# Recognition of a CI repressor domain protein by a helical minibinder

The target was a Pseudoalteromonas protein containing a bacteriophage CI repressor N-terminal domain. Its site spanned helices and loops, mixing aromatic and aliphatic surfaces with charged side chains.

Target sequence: MTTDTLKKVDIERAAKKLKDEFGVTSERALSLAMGLSQSAFLNAMNRGSLPYEGIVRACVERGISLDSIFGLQQKHVYSNQLNEPTPKFLHSEEFKNEFIHIDTLVESIMDEVVTKTDLPVERLLAVRKSLRPILVDAAIEYDCDHAIVNAIARSSLKLV

Starting binder, with 64 residues and two helices: HSYGQRIVMQVIENKIAQLQGQLRYAQAEKARLGPDGEYEELAIKVLRKRIRRAKELLETVENS

The two are predicted to dock like this:
């Protein structure tokens, strides 16, 4: 994946979060909702950028966190514990729930792909042990996307 | 860089510093617990990924 592709993904993700926050479905509607010219978002995004002045102003006016717009908080795990002193973050409900989600996803996918493999029972334990760290890393990398982690699991199993 | 761009960059930089502090703490806890620090090892992996993604985002905004 090229640097331009990764930059485009980050820009599009921020724009999507803004559309969700403003309740609109297009970049043109978003620009207008933020008091910008109707082409502001499309023009900036075509340059690989965003209308940062307008974004900051609109977010401040509406009390929208810039952290949430740029993906610096996990949206489905709301907690002000990200601002807690360093020692307590490991015990936050948000952090524990993320780890439970990772573990649950990994075990579910492992059961799904390993039980469908025509291997002796003795080999299944070894395969699961080898596969688990690969799936944990994938779940972290791809934000627990089931389809992506499942595809990685099936591909990795073919190499075992 | 525009004023709005600099504000967004500062938000990202502050988050990176916060995450780096969390990483240092998790690494110290893992070292203290040794083999019993499986939770801390997972935390280290998550925090490293979060830091990498935040640094990539900072570069994207900086080069915008």
């Amino acid at each position: 994946m090229t640097t331009d592709t990764l930059k485009k993904v980050d820009i599009e993700r921020a724009a999507k979060k803004l559309k969700d926050e403003f309740g609109v479905t297009s970049e043109r509607a978003l620009s207008l909702a933020m008091g910008l010219s109707q082409s502001a978002f499309l023009n900036a995004m075509n340059r690989g950028s965003l209308p940062y002045e307008g974004i900051v102003r609109a977010c401040v006016e509406r009390g929208i966190s810039l952290d949430s717009i740029f993906g610096l908080q996990q949206k489905h795990v709301y907690s002000n514990q990200l601002n807690e002193p360093t020692p307590k973050f490991l015990h936050s409900e948000e952090f524990k729930n993320e780890f439970i989600h990772i573990d649950t996803l990994v075990e579910s996918i492992m059961d799904e792909v390993v039980t469908k493999t025509d291997l002796p029972v003795e080999r299944l334990l070894a395969v699961r042990k080898s596969l688990r760290p690969i799936l944990v890393d994938a779940a972290i990398e791809y934000d627990c996307d089931h389809a992506i982690v499942n595809a990685i699991a099936r591909s990795s199993l073919k190499l075992v | 860089h525009s004023y709005g761009q600099r504000i967004v960059m500062q938000v990202i930089e502050n988050k990176i510093a916060q995450l780096q502090g969390q990483l240092r703490y998790a690494q110290a806890e893992k070292a203290r617990l040794g083999p019993d620090g499986e939770y801390e090892e997972l935390a280290i992996k998550v925090l490293r990924k979060r830091i990498r993604r935040a640094k990539e985002l900072l570069e994207t905004v900086e080069n915008s």

Each variant was compared with the parent sequence, meaning the best design up to that point. All structures and binding effects were computed, and only experiments could confirm them.

## Variant 1

Swapping K to E at position 15 and K to M at position 45 was predicted to diminish binding. Both new side chains kept nonpolar contacts, but M45 could not form lysine's salt bridge with target D137. Binder R53 also lost its bridge to target E141, so reduced charge pairing may have contributed.

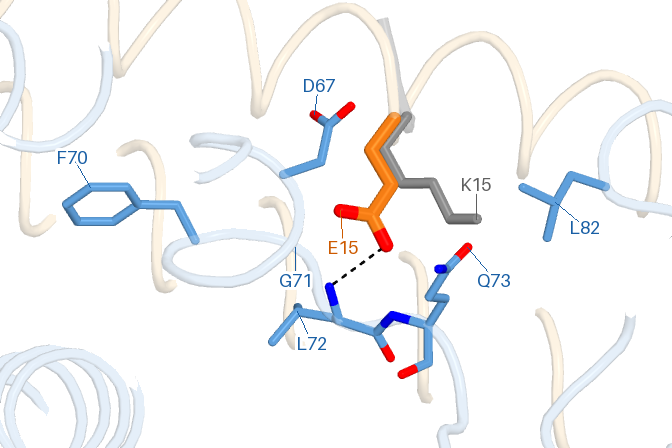
K to E at position 15 near target L72 and Q73, with the old side chain gray, the new one orange and target residues blue. Here and below, any dashes link polar atoms that lie close in one sampled model; the description keeps to bonds found in a majority of the models.

## Variant 2

K to P at position 15, K to I at position 49 and E to R at position 56 gave a better predicted binder, which became the parent sequence. Where E56 had only grazed target D10, R56 formed salt bridges with target D10 and E141. I49 gave up a bridge to target D143 but lay against D137 and I140. These contacts may have outweighed the strain proline usually brings to a helix.

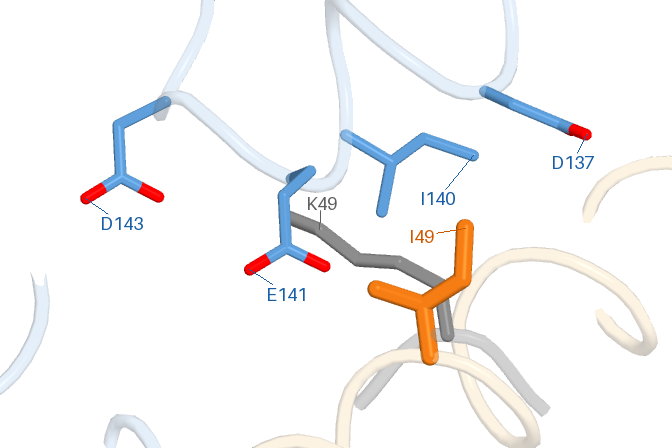
K to I at position 49, with target D137, I140, E141 and D143.

## Variant 3

Together, N to R at position 14 and P to K at position 15 were predicted to boost binding, and both were carried forward. The restored K15 touched target G71 as well as L72, despite the nearby positive charge of target K17. R14 only brushed target D67 and N83. Relieving the first helix of its proline was a plausible benefit.

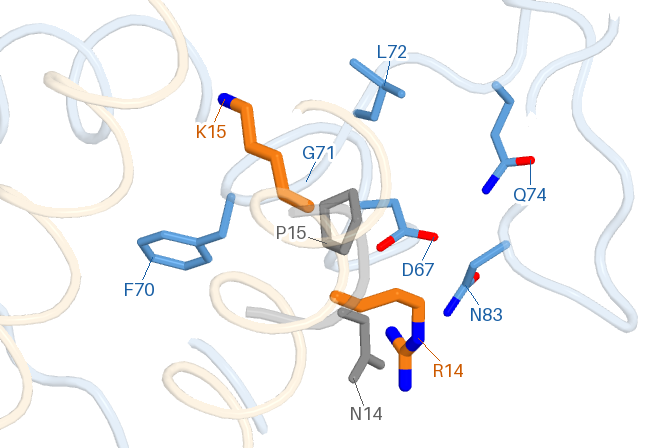
N to R at position 14 and P to K at position 15, with target D67, G71, L72 and N83.

## Variant 4

A to S at position 43 with E to K at position 59 was computed to be strongly unfavorable. A43 had rested against target F95 and F99, whereas the more polar serine reached only F99. Reversing the charge at position 59 removed a salt bridge with target K7. Either loss could have mattered.

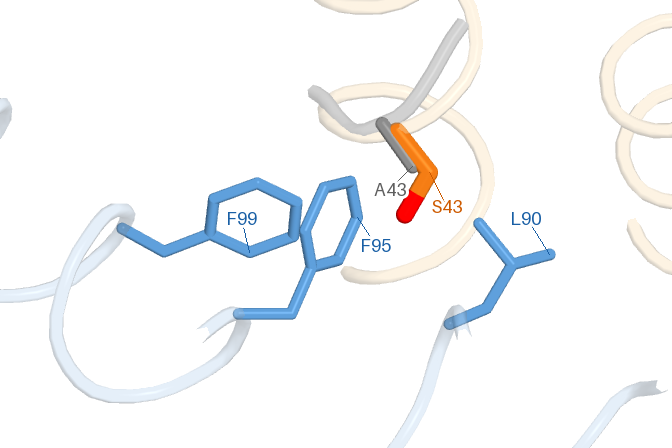
A to S at position 43, beside target L90, F95 and F99.

## Variant 5

The variant with V to L at position 8, R to I at position 50 and E to W at position 59 was expected to be a much weaker binder. All three side chains found new neighbors, with L8 reaching target V56. However, the salt bridges from R50 to target E98 and from E59 to target K7 disappeared, and the binder shifted on the site.

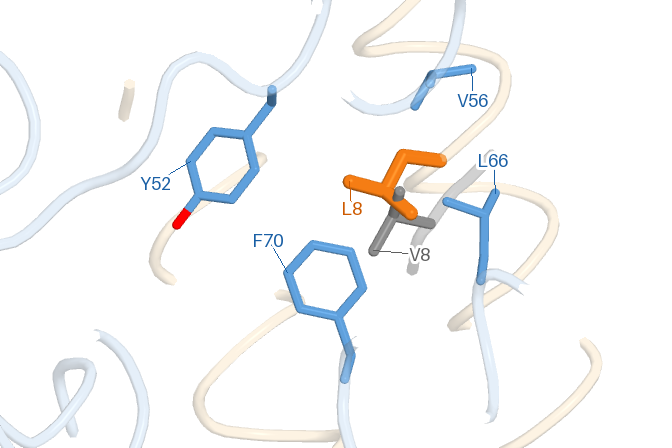
V to L at position 8, among target Y52, V56, L66 and F70.

## Variant 6

Y to K at position 3, G to M at position 4 and K to F at position 15 made a far poorer predicted binder. M4 leaned on target E53 and V56 but lacked glycine's backbone hydrogen bond to E53, while F15 retained only target L72. Binder I7 and V11 lost hydrophobic contacts, suggesting that added bulk unsettled the first helix.

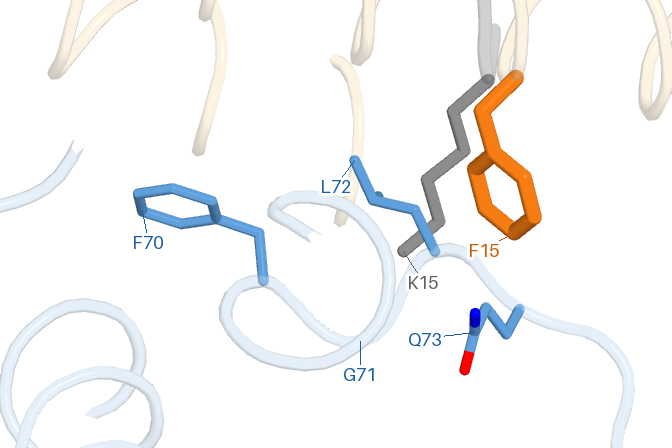
K to F at position 15, with target F70, G71, L72 and Q73.

## Variant 7

Swapping R to K at position 53 and L to M at position 57 was predicted to diminish binding sharply. K53 preserved the salt bridge with target D143, and M57 settled against target F70 as binder V11 lost touch with it. These modest changes did not explain so large an effect.

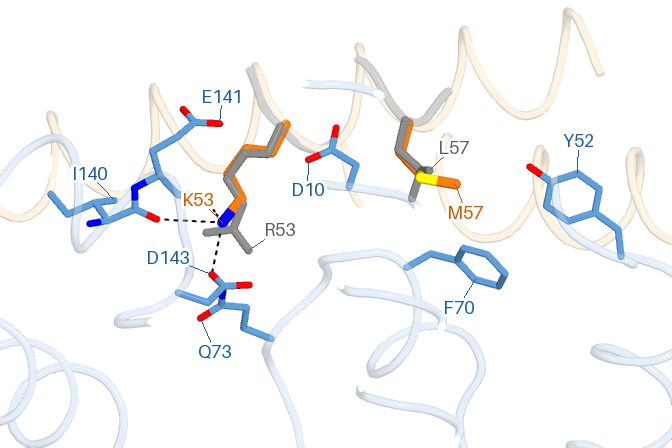
R to K at position 53 and L to M at position 57, with target F70, E141 and D143.

## Variant 8

K to H at position 45 and R to K at position 53 were computed to be highly unfavorable. K45 had lain along target V136 and I140 while pairing with D137, but the shorter, mostly neutral histidine offered only a hydrogen bond to D137. K53 kept most of arginine's partners, although its share of the penalty could not be separated.

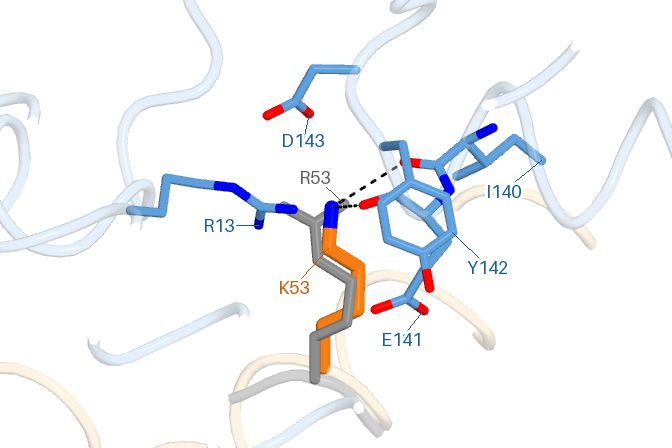
R to K at position 53, near target R13, I140, E141 and D143.

## Variant 9

Combining Q to M at position 22, I to H at position 49 and R to K at position 53 yielded a poorer predicted binder. M22 extended beyond target F89 to Y78, P85 and F95, and H49 added hydrogen bonds. K53 held only its bridge to target D143, and binder V11 and I12 left target F70. The losses apparently outweighed the gains.

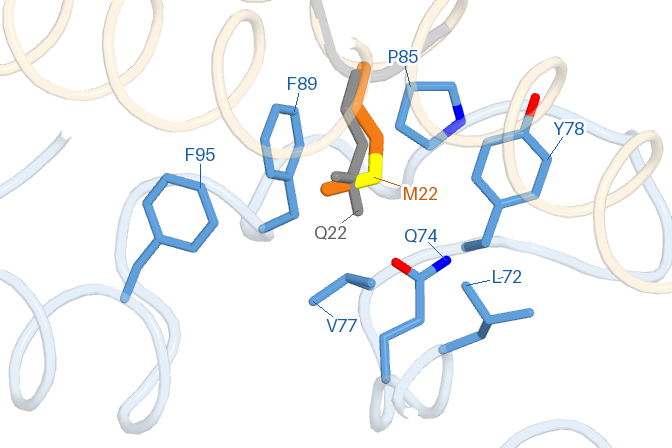
Q to M at position 22, with target Y78, P85, F89 and F95.

## Variant 10

With Q to M at position 22 and T to N at position 60, the design was expected to be a stronger binder, and it became the parent sequence. Glutamine had touched only target F89, whereas flexible, nonpolar methionine nestled among target L72, V77, Y78, P85, F89 and F95. N60 exchanged contact with target I11 for a hydrogen bond to the backbone of target G48. Both swaps may have helped.

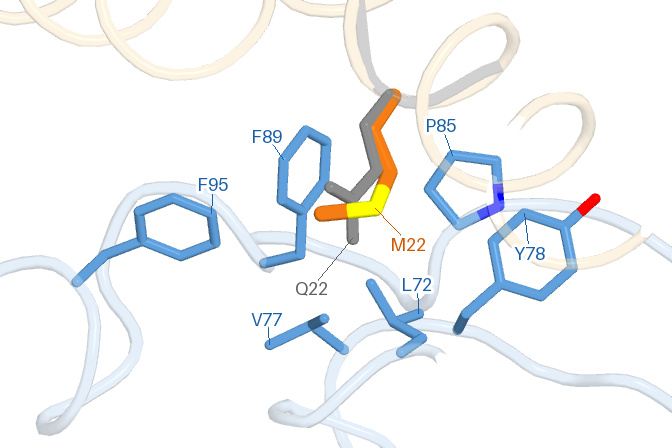
Q to M at position 22, with target L72, V77, Y78, P85, F89 and F95.

## Variant 11

Q to M at position 18, Y to K at position 39 and R to A at position 53 were predicted to diminish binding. Each removed interactions. M18 lost the hydrogen bond to target N80, and A53 the salt bridge to target D143. K39 reproduced neither tyrosine's broad contact around target F99 nor its hydrogen bond to the L90 backbone.

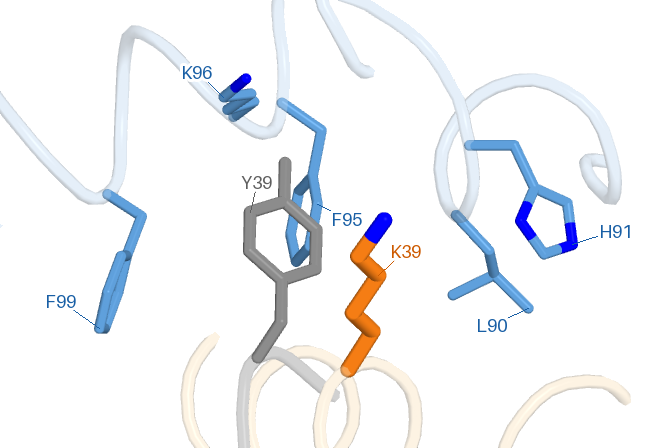
Y to K at position 39, beside target L90, H91, K96 and F99.

## Variant 12

The pairing of Q to F at position 18 with R to Q at position 50 was computed to be unfavorable. F18 reached more nonpolar surface, including target V77, L82 and F89, but surrendered the hydrogen bond to target N80. Q50 reduced a salt bridge with target E98 to a hydrogen bond. The added hydrophobic contact seemed insufficient compensation.

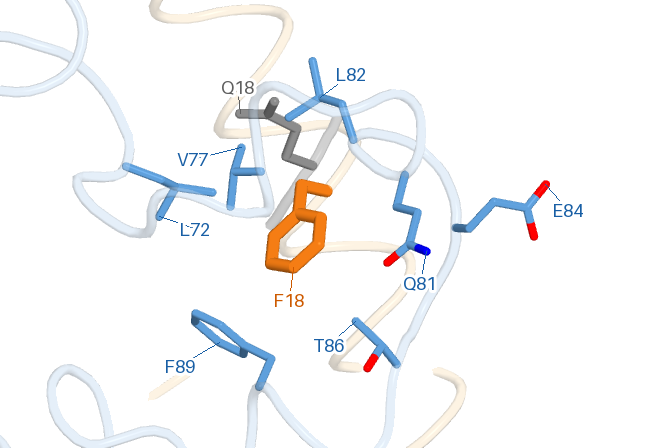
Q to F at position 18, among target L72, V77, L82 and F89.

## Variant 13

S to R at position 2 and L to A at position 42 produced a much poorer predicted binder. Position 2 remained at the fringe of target E53, and A42 still touched target F99. Alanine probably covered less of that ring, and binder V11 and I12 lost target F70, but the cause remained uncertain.

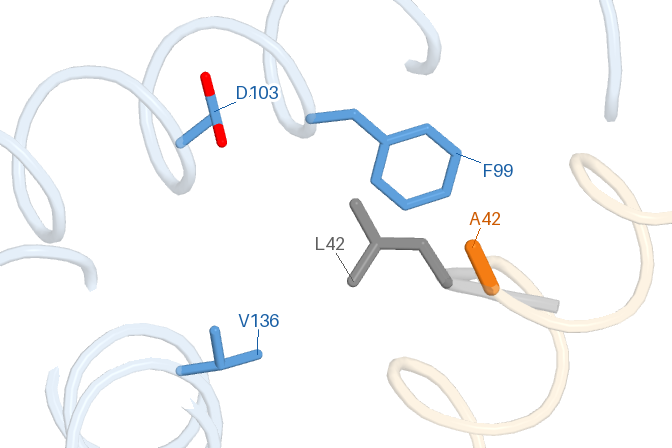
L to A at position 42, with target F99, D103 and V136.

## Variant 14

Swapping V to Q at position 8 and Y to F at position 25 was predicted to diminish binding greatly. In the parent sequence, V8 sat against target Y52 and F70, and Y25 against target F89 and L90. The variant could not be placed reliably, so its contacts were unknown. A polar amide between aromatic rings was one possible liability.

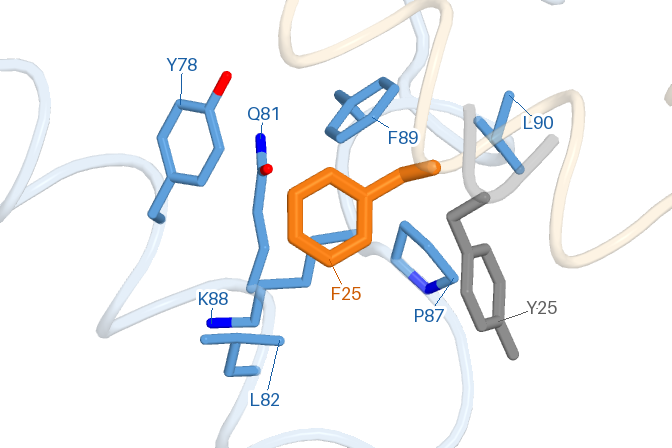
Y to F at position 25, with target P87, F89 and L90.

## Variant 15

After swaps of Q to R at position 5 and R to K at position 53, the design was expected to be a far weaker binder. R5 largely withdrew from target Y52, and K53 lost the hydrogen bond to the backbone of target I140. Lysine again accompanied a setback here, hinting that arginine's broader hydrogen-bonding group suited the site.

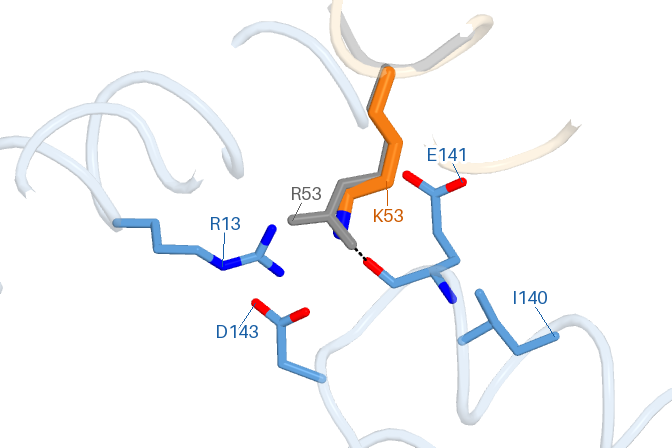
R to K at position 53, beside target R13, I140, E141 and D143.

## Variant 16

V to T at position 11, K to R at position 15 and V to I at position 46 were computed to be strongly unfavorable. R15 gained a salt bridge with target D67, and I46 reached target I102. Polar T11, however, lost valine's close fit against target L66 and F70, and other first-helix contacts disappeared, which may have dominated.

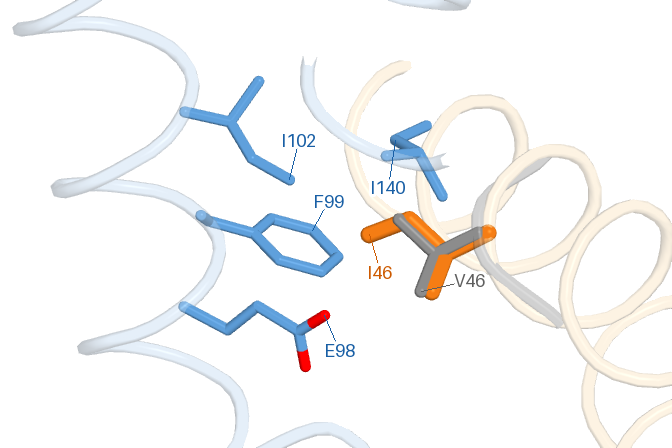
V to I at position 46, among target F99, I102 and I140.

## Variant 17

M to G at position 22 and L to N at position 57 gave a poorer predicted binder. Glycine left methionine's pocket around target Y78 and F89 nearly empty, while N57 lost leucine's contact with target F70. Less buried nonpolar surface was the likely cost.

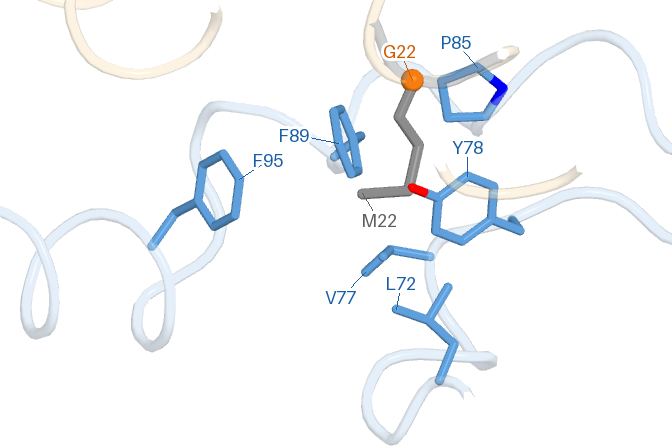
M to G at position 22, with target Y78, P85, F89 and F95.

## Variant 18

Changing M to Q at position 22 and I to K at position 49 was predicted to diminish binding substantially. Both swaps restored starting residues. Q22 again touched only target F89, while K49 regained its bridge to target D143 but lost contact with D137 and E141. Nonpolar fit appeared more valuable across these positions than the recovered charge pair.

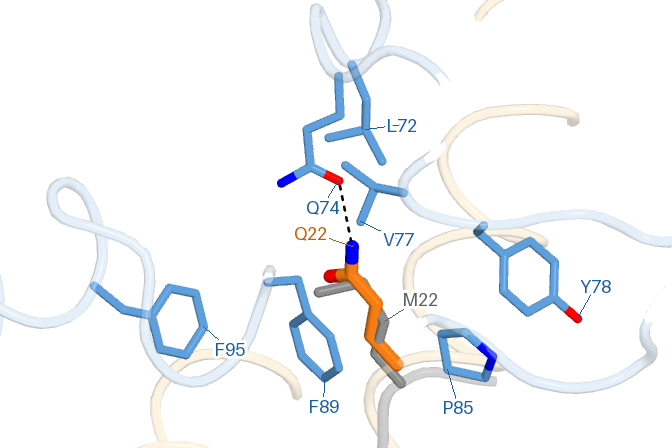
M to Q at position 22, with target L72, Y78, F89 and F95.

## Variant 19

K to F at position 45 with V to F at position 61 was computed to be highly unfavorable. No dependable arrangement of the complex emerged. Phenylalanine could not have kept lysine's salt bridge with target D137, and a ring replacing V61 might have crowded target Y52, but neither explanation could be checked against new contacts.

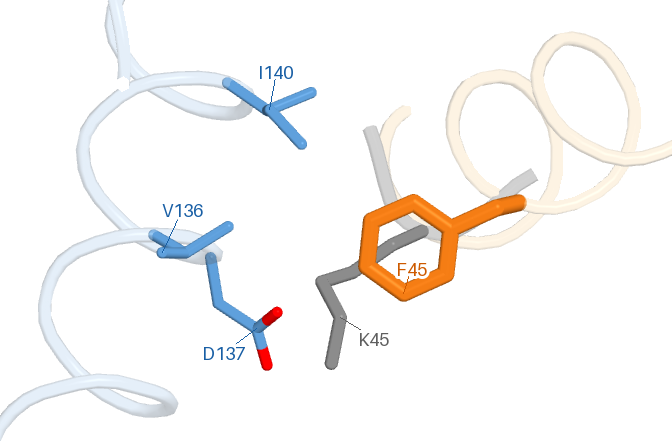
K to F at position 45, near target V136, D137 and I140.

## The resulting design and the target's preferences

Variant 10 was the best overall and a far better predicted binder than the start. It carried N to R at position 14, Q to M at position 22, K to I at position 49, E to R at position 56 and T to N at position 60.

Final sequence: HSYGQRIVMQVIERKIAQLQGMLRYAQAEKARLGPDGEYEELAIKVLRIRIRRAKRLLENVENS

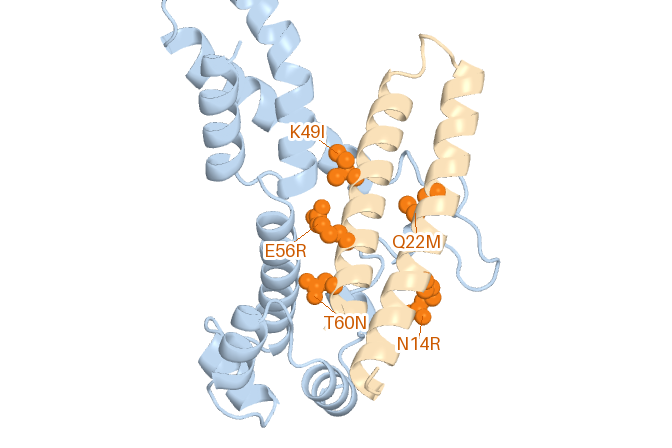
The whole final complex, with the target pale blue, the binder pale orange and side chains differing from the start as orange spheres.

The predictions favored a largely nonpolar face on the first helix: compact V8 and V11 against the target's Y52, L66 and F70 patch, and methionine at position 22 in the pocket around target Y78 and F89. On the second helix, they favored aromatic Y39 and aliphatic L42, A43 and V46 around target F99, with I49 against target I140 and L57 against target F70.

Around this core, the confidently modelled final interface matched basic binder residues to target acids: R14 to D67, K45 to D137, R50 to E98, R52 to E141, R53 to D143, and R56 to D10 and E141. The amides of binder Q18 and N60 supplied hydrogen bonds.

Because swaps always came in groups, these preferences remained inferences. Overall, the predictions favored keeping those charge pairs, with arginine rather than lysine at position 53. They argued against smaller or polar residues in the hydrophobic contacts, and against added bulk at positions 4, 8 and 61, beside target Y52 and E53.